# Substitutions in a helical minibinder against a bacterial PilT-like protein

Target, a bacterial PilT-like protein: MNLLLDTHVFLWLRLTPDKISPKILDAYYDINNEVFLSMASIWEIQIKFQLGKLELSLPLNQLIQEQRINNGLLILPIETDHIYALNELPRHHNDPFDRMILAQAKLENLHLVSADTVFSHYDVDLIW

Starting minibinder, 68 residues: NNSEERAILKAAIKKAQNEIKFLEYEIIKLKRSGDDSKDTQQRIKDAEEELAIAEAINKALTEALAAL

Here is the predicted structure of the unmutated complex.
């Protein structure tokens, strides 16, 4: 499966994996699955860190690079087609980072991994 | 042309990443079990030592690939 992590799931996997169900841990660590993190999530984490709303045990660039090297984490860039796909999203919520991640998951046919029940209102392959 | 050596290093890196994933998952399962026994604590310690070795191997392989 091709998995797209939401921002909170990525942080939980790295910082507090006990918040992640066995099902999601199995999927994340399955060597047959590819795991993506959106640049939108990286941007959101950077903003929250600079605002003092998030603590990190490592510099963000080091955290991301370690996951790329050690776990084969794939970074999903934001393309203009992802931005245009926002026009097709119903307005069930307003978080711009979540809306970008959702648009990317839909357009790229990725399984979105998220605990947020708001995503169940969208036509997306949701795993939790 | 380094294409053959590059392919060998990429395969070795993939194998090391799989070992790291296996060990990380094993450690999470042991810690999550709630079992504080000395046997379980020793199993965690052994897996953490193996993980550090696998990470060091992967780092060296990644650096070797980057040097090509």
């Amino acid at each position: 499966m091709n998995l797209l992590l939401d921002t909170h799931v990525f942080l939980w996997l790295r910082l507090t994996p006990d918040k992640i169900s066995p099902k999601i841990l199995d999927a994340y660590y399955d060597i047959n699955n590819e795991v993506f993190l959106s640049m939108a999530s990286i941007w959101e984490i950077q903003i929250k860190f600079q605002l003092g709303k998030l603590e990190l045990s490592l510099p963000l660039n080091q955290l991301i690079q370690e996951q790329r090297i050690n776990n084969g984490l794939l970074i999903l860039p934001i393309e203009t087609d992802h931005i245009y796909a926002l026009n097709e999203l119903p307005r069930h919520h307003n978080d711009p980072f979540d809306r970008m991640i959702l648009a990317q998951a839909k357009l790229e046919n990725l399984h979105l991994v998220s605990a947020d029940t708001v995503f169940s209102h969208y036509d997306v392959d949701l795993i939790w | 042309n380094n294409s053959e050596e590059r392919a060998i290093l990429k395969a070795a890196i993939k194998k090391a990443q799989n070992e790291i994933k296996f060990l990380e998952y094993e450690i999470i399962k042991l810690k999550r079990s709630g079992d504080d026994s000395k046997d379980t604590q020793q199993r965690i310690k052994d897996a953490e030592e193996e993980l550090a070795i696998a990470e060091a191997i992967n780092k060296a392989l990644t650096e070797a690939l980057a040097a090509l």

The site is largely helical and centers on target residues P17 to I31 and R68 to N71. It combines nonpolar surface at L25, Y29 and I31 with polar side chains and accessible backbone groups. Binder helix 1 runs across the site, while helix 2 lies near target I69 and N70.

All structures and binding outcomes here are computed predictions, not measurements. Each mutant is made from, and compared with, the current lead, initially the starting design.

## K21I

In mutant K21I, predicted target binding is greatly diminished. Binder K21, in helix 1, rests against target Y29 and N71 and hydrogen-bonds to the N71 backbone. Isoleucine yields no reliable model of the complex, perhaps because it has neither the reach nor the terminal amine of lysine.

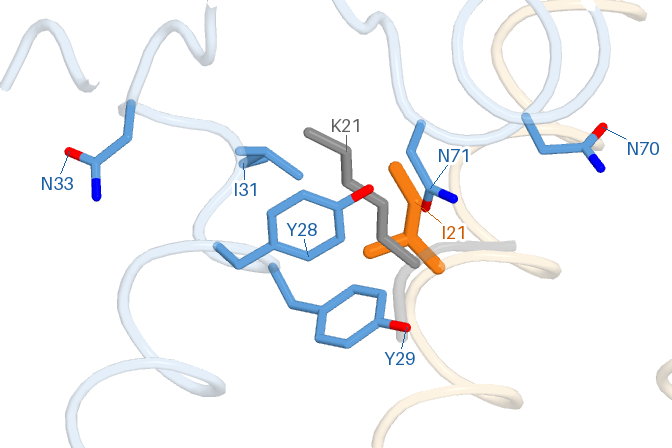
K21I near target Y29 and N71, with the old side chain gray, the new one orange and target residues blue. In every panel, a dashed line is a polar contact in that particular model; the text goes by what most predictions agree on, which may be fewer bonds.

## I28W

One would expect the I28W variant to bind about as tightly as the current lead. Binder I28, in helix 1, contacts target L25 and Y29. Tryptophan keeps L25 and trades Y29 for packing and a backbone hydrogen bond at target P17, while binder K21 loses its bond to target N71. These changes may cancel, and isoleucine is retained.

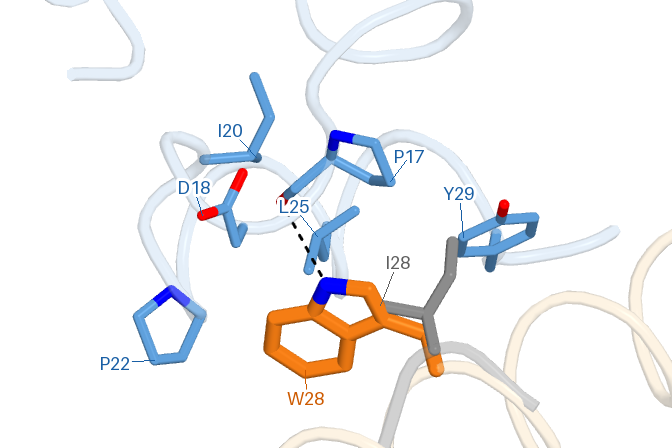
I28W beside target P17, L25 and Y29.

## K21S

Predicted affinity following K21S decreases sharply, and no binding mode is well defined. Serine is polar but probably too short to reach target Y29 and N71, which suggests that polarity alone cannot replace lysine.

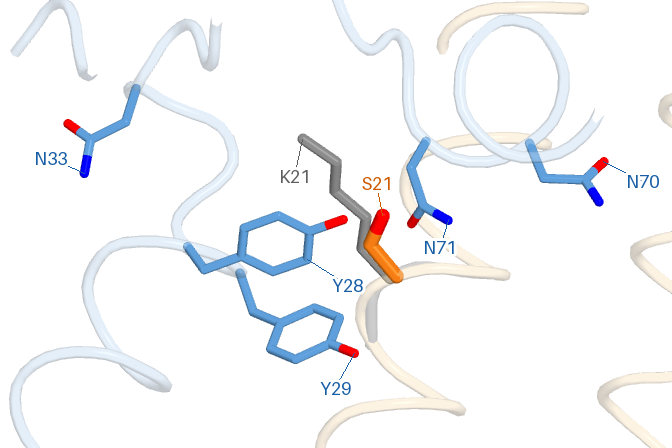
K21S overlaid on the lead's pose, near target Y29 and N71.

## K21E/R32K/E55Q

Mutant K21E/R32K/E55Q shows much weaker predicted binding and cannot be placed reliably. The charge at binder position 21 is reversed. Binder R32, which hydrogen-bonds to the target I20 backbone and contacts P22, loses its guanidinium, and binder E55, which grazes target N70, becomes neutral. The individual effects are not separable.

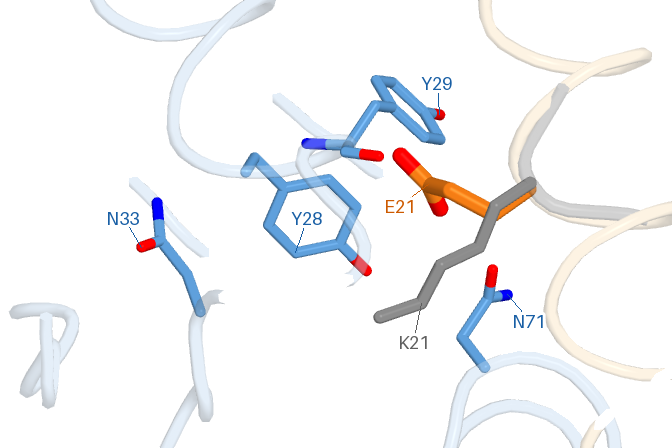
K21E overlaid on the lead's pose, near target Y28, Y29 and N71.

## E55N

The E55N variant is expected to bind about as well as the current lead. In binder helix 2, asparagine turns a marginal contact with target N70 into a hydrogen bond. The bond brings no evident benefit, and the substitution is not kept.

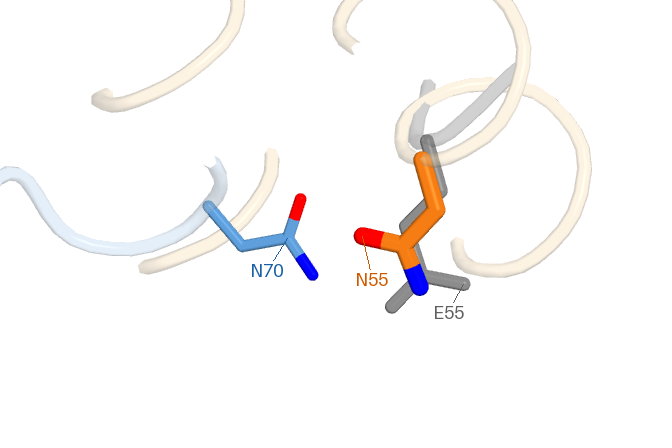
E55N beside target N70.

## Y25F

Modeled affinity after Y25F falls steeply. Binder Y25, in helix 1, lies against target L25, D26 and Y29 and hydrogen-bonds to D26. Phenylalanine lacks only the hydroxyl yet gives no dependable complex, suggesting that this bond helps anchor the helix.

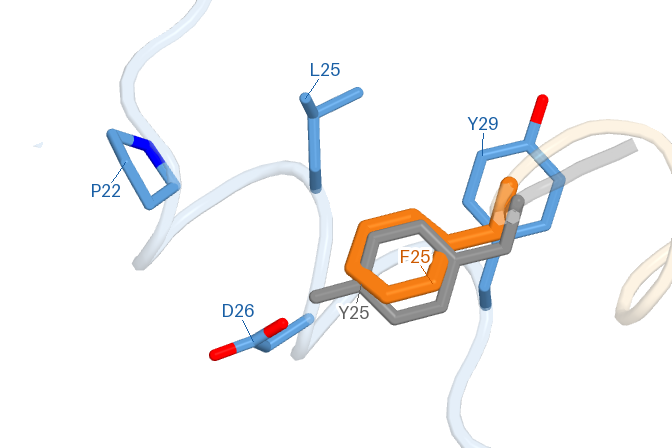
Y25F overlaid on the lead's pose, near target L25, D26 and Y29.

## R32E

For mutant R32E, computed binding is strongly diminished and the binder's placement is uncertain. Glutamate cannot donate a hydrogen bond to the target I20 backbone as arginine can, and it may also be repelled by nearby target D18.

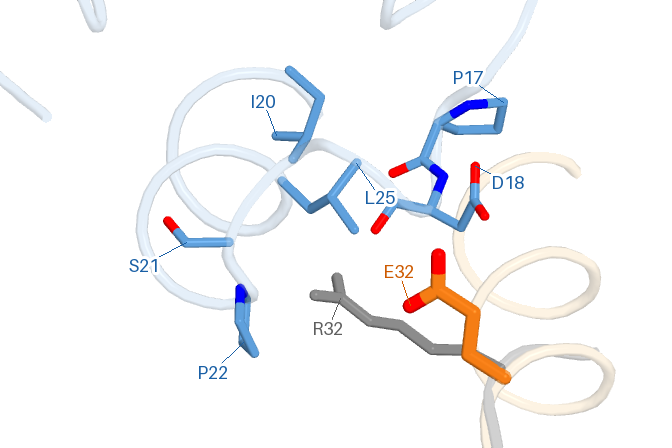
R32E overlaid on the lead's pose, near target D18, I20 and P22.

## N18L/I20T/Y25M

One would expect N18L/I20T/Y25M to bind far more weakly than the current lead. In the lead, binder N18 contacts target I31 and binder I20 contacts target N70, whereas the mutant has no convincing bound arrangement. Losing the tyrosine hydroxyl could suffice, as Y25F suggests, but the other substitutions may contribute.

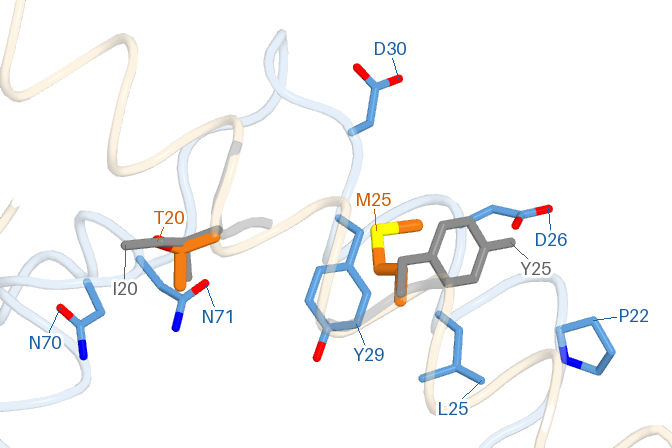
Y25M and I20T overlaid on the lead's pose, near target D26, Y29 and N70.

## I20Y/R32Q/N58Y

Predicted affinity following I20Y/R32Q/N58Y decreases, and the mutant's contacts cannot be assigned with confidence. Binder N58, in helix 2, originally hydrogen-bonds to the target I69 backbone. Two tyrosines may crowd the region around target I69 and N70, and glutamine lacks arginine's reach and charge, but no single cause is isolated.

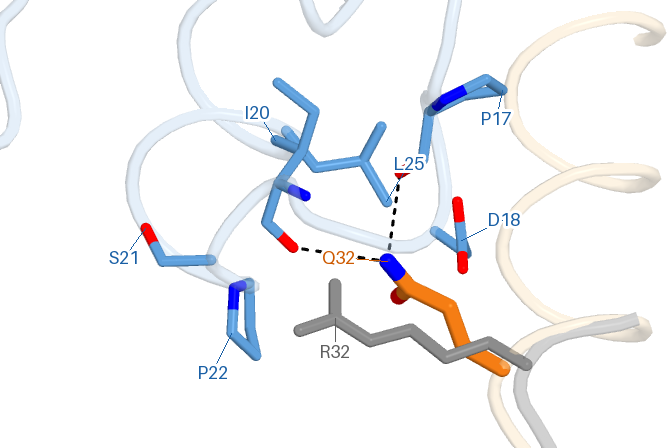
R32Q near target P17, I20 and P22.

## N58A

In mutant N58A, predicted binding is greatly enhanced, and it becomes the current lead. Alanine gives up the hydrogen bond to target I69 and only brushes I69 and N70. Binder E55 now packs against target N70, while binder K21 loses its bond to the target N71 backbone. The contacts alone do not explain so large a gain. A small side chain may let helix 2 settle without the cost of desolvating an amide.

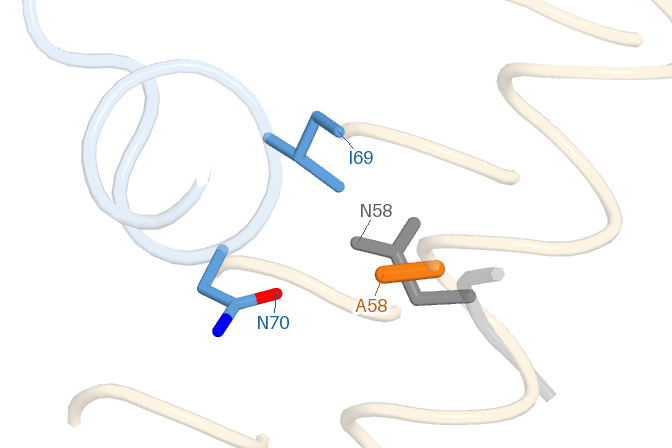
N58A beside target I69 and N70.

## I20L/K21V/I28L

The I20L/K21V/I28L variant is expected to bind much more weakly than the N58A lead, and no trustworthy complex emerges. The leucines reshape side chains facing target N70 (binder position 20) and target P17, L25 and Y29 (position 28). Given K21I and K21S, removal of the lysine is a plausible cause, though it is not isolated here.

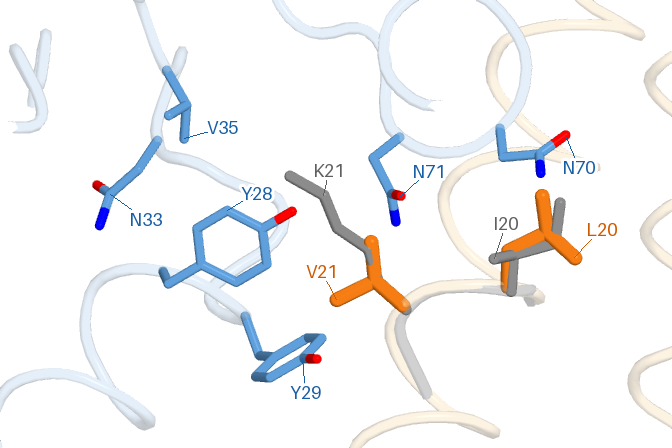
K21V and I20L overlaid on the lead's pose, near target Y29, N70 and N71.

## N18Q/K21H/Y25L

Computed affinity after N18Q/K21H/Y25L drops markedly, leaving the binding mode unresolved. The amide beside target I31 is lengthened, and binder K21 and Y25, both in contact with target Y29, are replaced. Histidine's shorter reach and leucine's inability to hydrogen-bond with target D26 could each contribute.

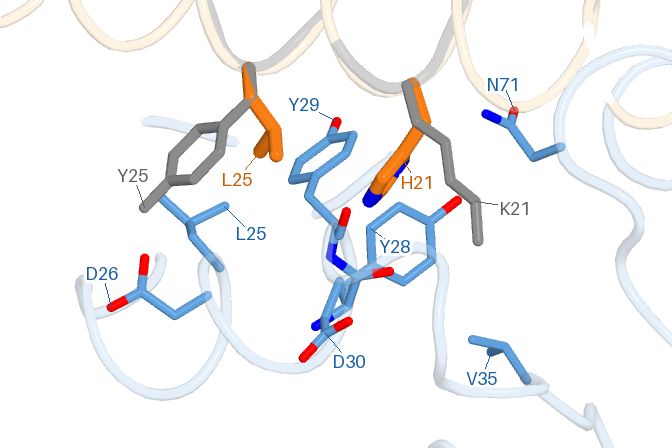
Y25L and K21H overlaid on the lead's pose, near target D26, Y29 and N71.

## A54V

Mutant A54V has greatly diminished predicted binding and no reliable placement. Binder A54, in helix 2, makes no consistent target contact, so lost contacts offer no explanation. The larger, β-branched valine may disturb the helix or its packing within the binder.

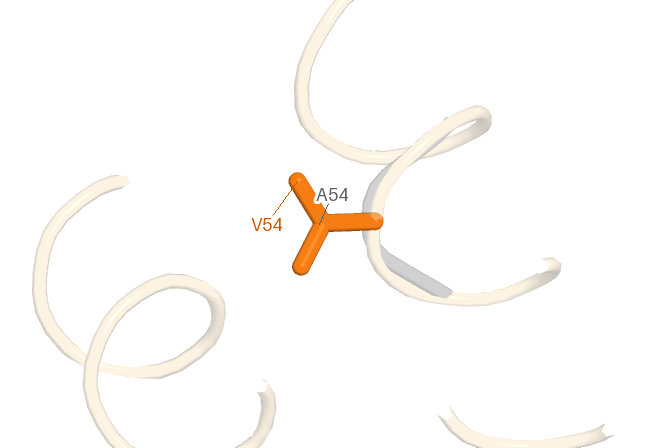
A54V overlaid on the lead's pose, with no target residue close enough to show.

## E55Q

One would expect the E55Q variant to bind more tightly, and it becomes the current lead, retaining N58A. Both side chains rest on target N70, but binder K21 gains a hydrogen bond to the target Y28 backbone. Since E55N made little difference, a neutral amide may help only at glutamine's length, or only alongside A58.

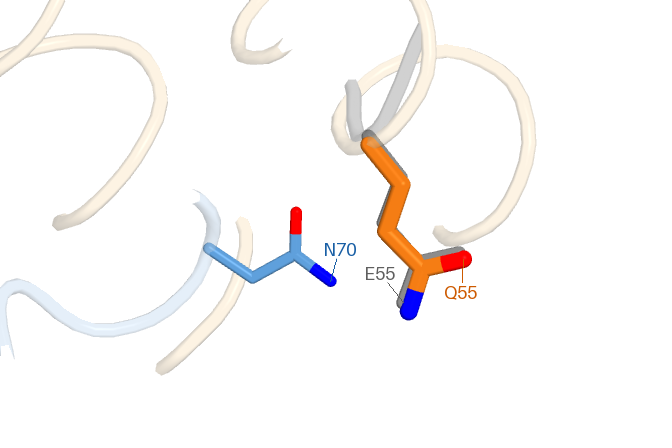
E55Q beside target N70.

## Y25V

Predicted affinity following Y25V decreases greatly. Valine still touches target L25 and Y29 but loses both the packing and the hydrogen bond with D26. Binder I28, R32 and Q55 also lose packing against target Y29, D18 and N70, respectively, suggesting that the tyrosine helps seat the wider interface.

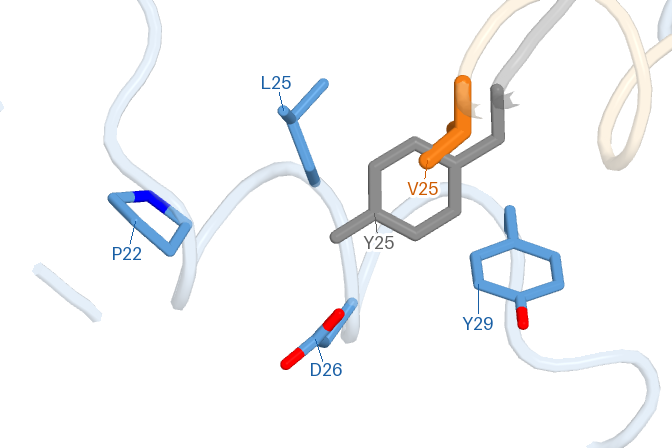
Y25V near target L25, D26 and Y29.

## N18S/Q55F/A58L

In mutant N18S/Q55F/A58L, modeled binding is strongly diminished. Serine scarcely reaches target I31, phenylalanine maintains contact with target N70, and leucine packs against target I69 and N70. Binder Q17 and T62 lose their packing on N70 and I69, respectively. Added bulk may displace helix 2, although the weaker I31 contact could also matter.

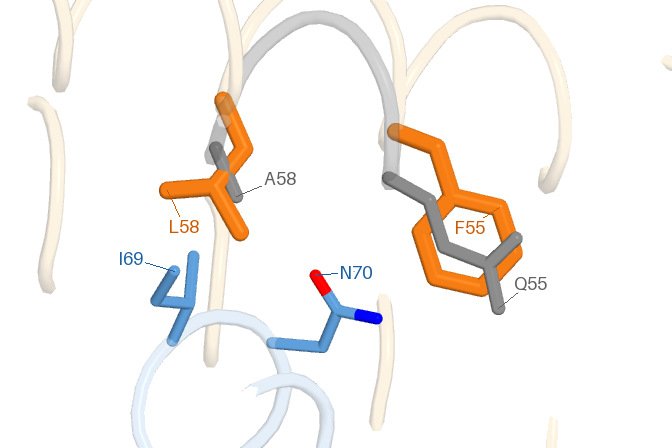
A58L and Q55F beside target I69 and N70.

## N1S/S3E/I8K

The N1S/S3E/I8K variant is expected to bind more tightly than the current lead and replaces it. These positions, at the binder's N terminus and early in helix 1, have no persistent target contact before or after, so contacts do not explain the gain. Together the substitutions may favor the helix or better suit a solvent-facing surface.

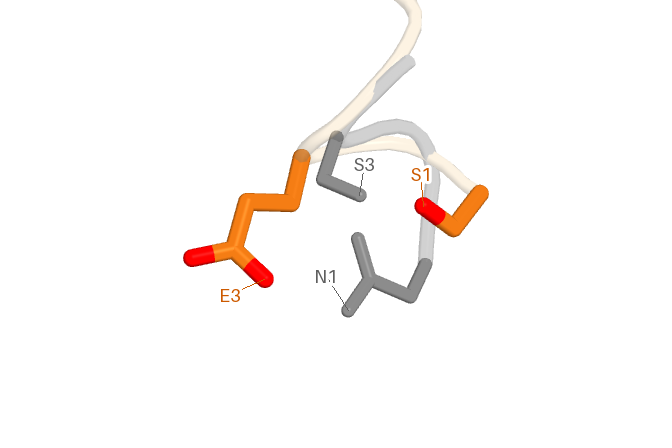
N1S and S3E, with no target residue close enough to show.

## The final design and what the target favors

The best design overall is N1S/S3E/I8K/E55Q/N58A. Its interface is modeled with confidence, and its predicted binding is far stronger than that of the starting design.

Final sequence: SNEEERAKLKAAIKKAQNEIKFLEYEIIKLKRSGDDSKDTQQRIKDAEEELAIAQAIAKALTEALAAL

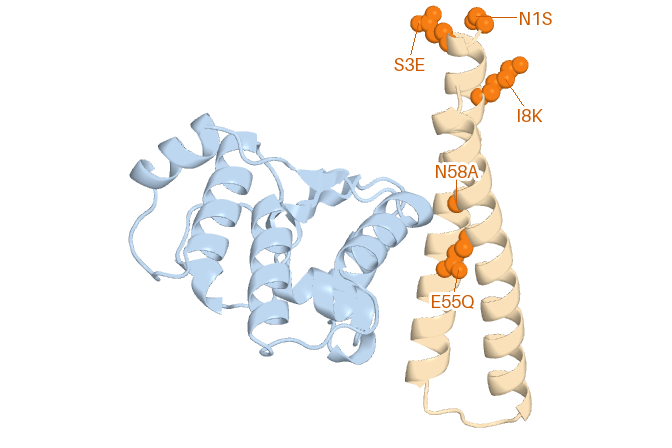
The whole final complex, with the target pale blue, the binder pale orange and side chains that differ from the start as orange spheres.

The predictions favor an interface carried by binder helix 1, with side chains that both pack and hydrogen-bond. These are lysine at 21, against target Y29 and N71 and bonded to the Y28 backbone; tyrosine at 25, against target L25 and Y29 and bonded to D26; and arginine at 32, bonded to the backbone of target P17, D18 and I20. Binder position 28 accepts either isoleucine or tryptophan against target P17 and L25.

Other contacts support the final model but are not tested individually. Binder K14 and E24 form salt bridges with target E34 and R14, respectively, and E24 also hydrogen-bonds to target Y29 and N71. Binder Q17 bonds to the backbone of target R68 and I69, while binder N18, I20 and T62 rest on target I31, N70 and I69, respectively.

On binder helix 2, the predictions favor alanine at 54 and 58, with glutamine at 55 beside target N70. They disfavor replacing binder K21, removing the Y25 hydroxyl, reversing the charge at 32 and placing valine at 54. Bulk at 58 also appears unfavorable, although that evidence comes only from combined substitutions.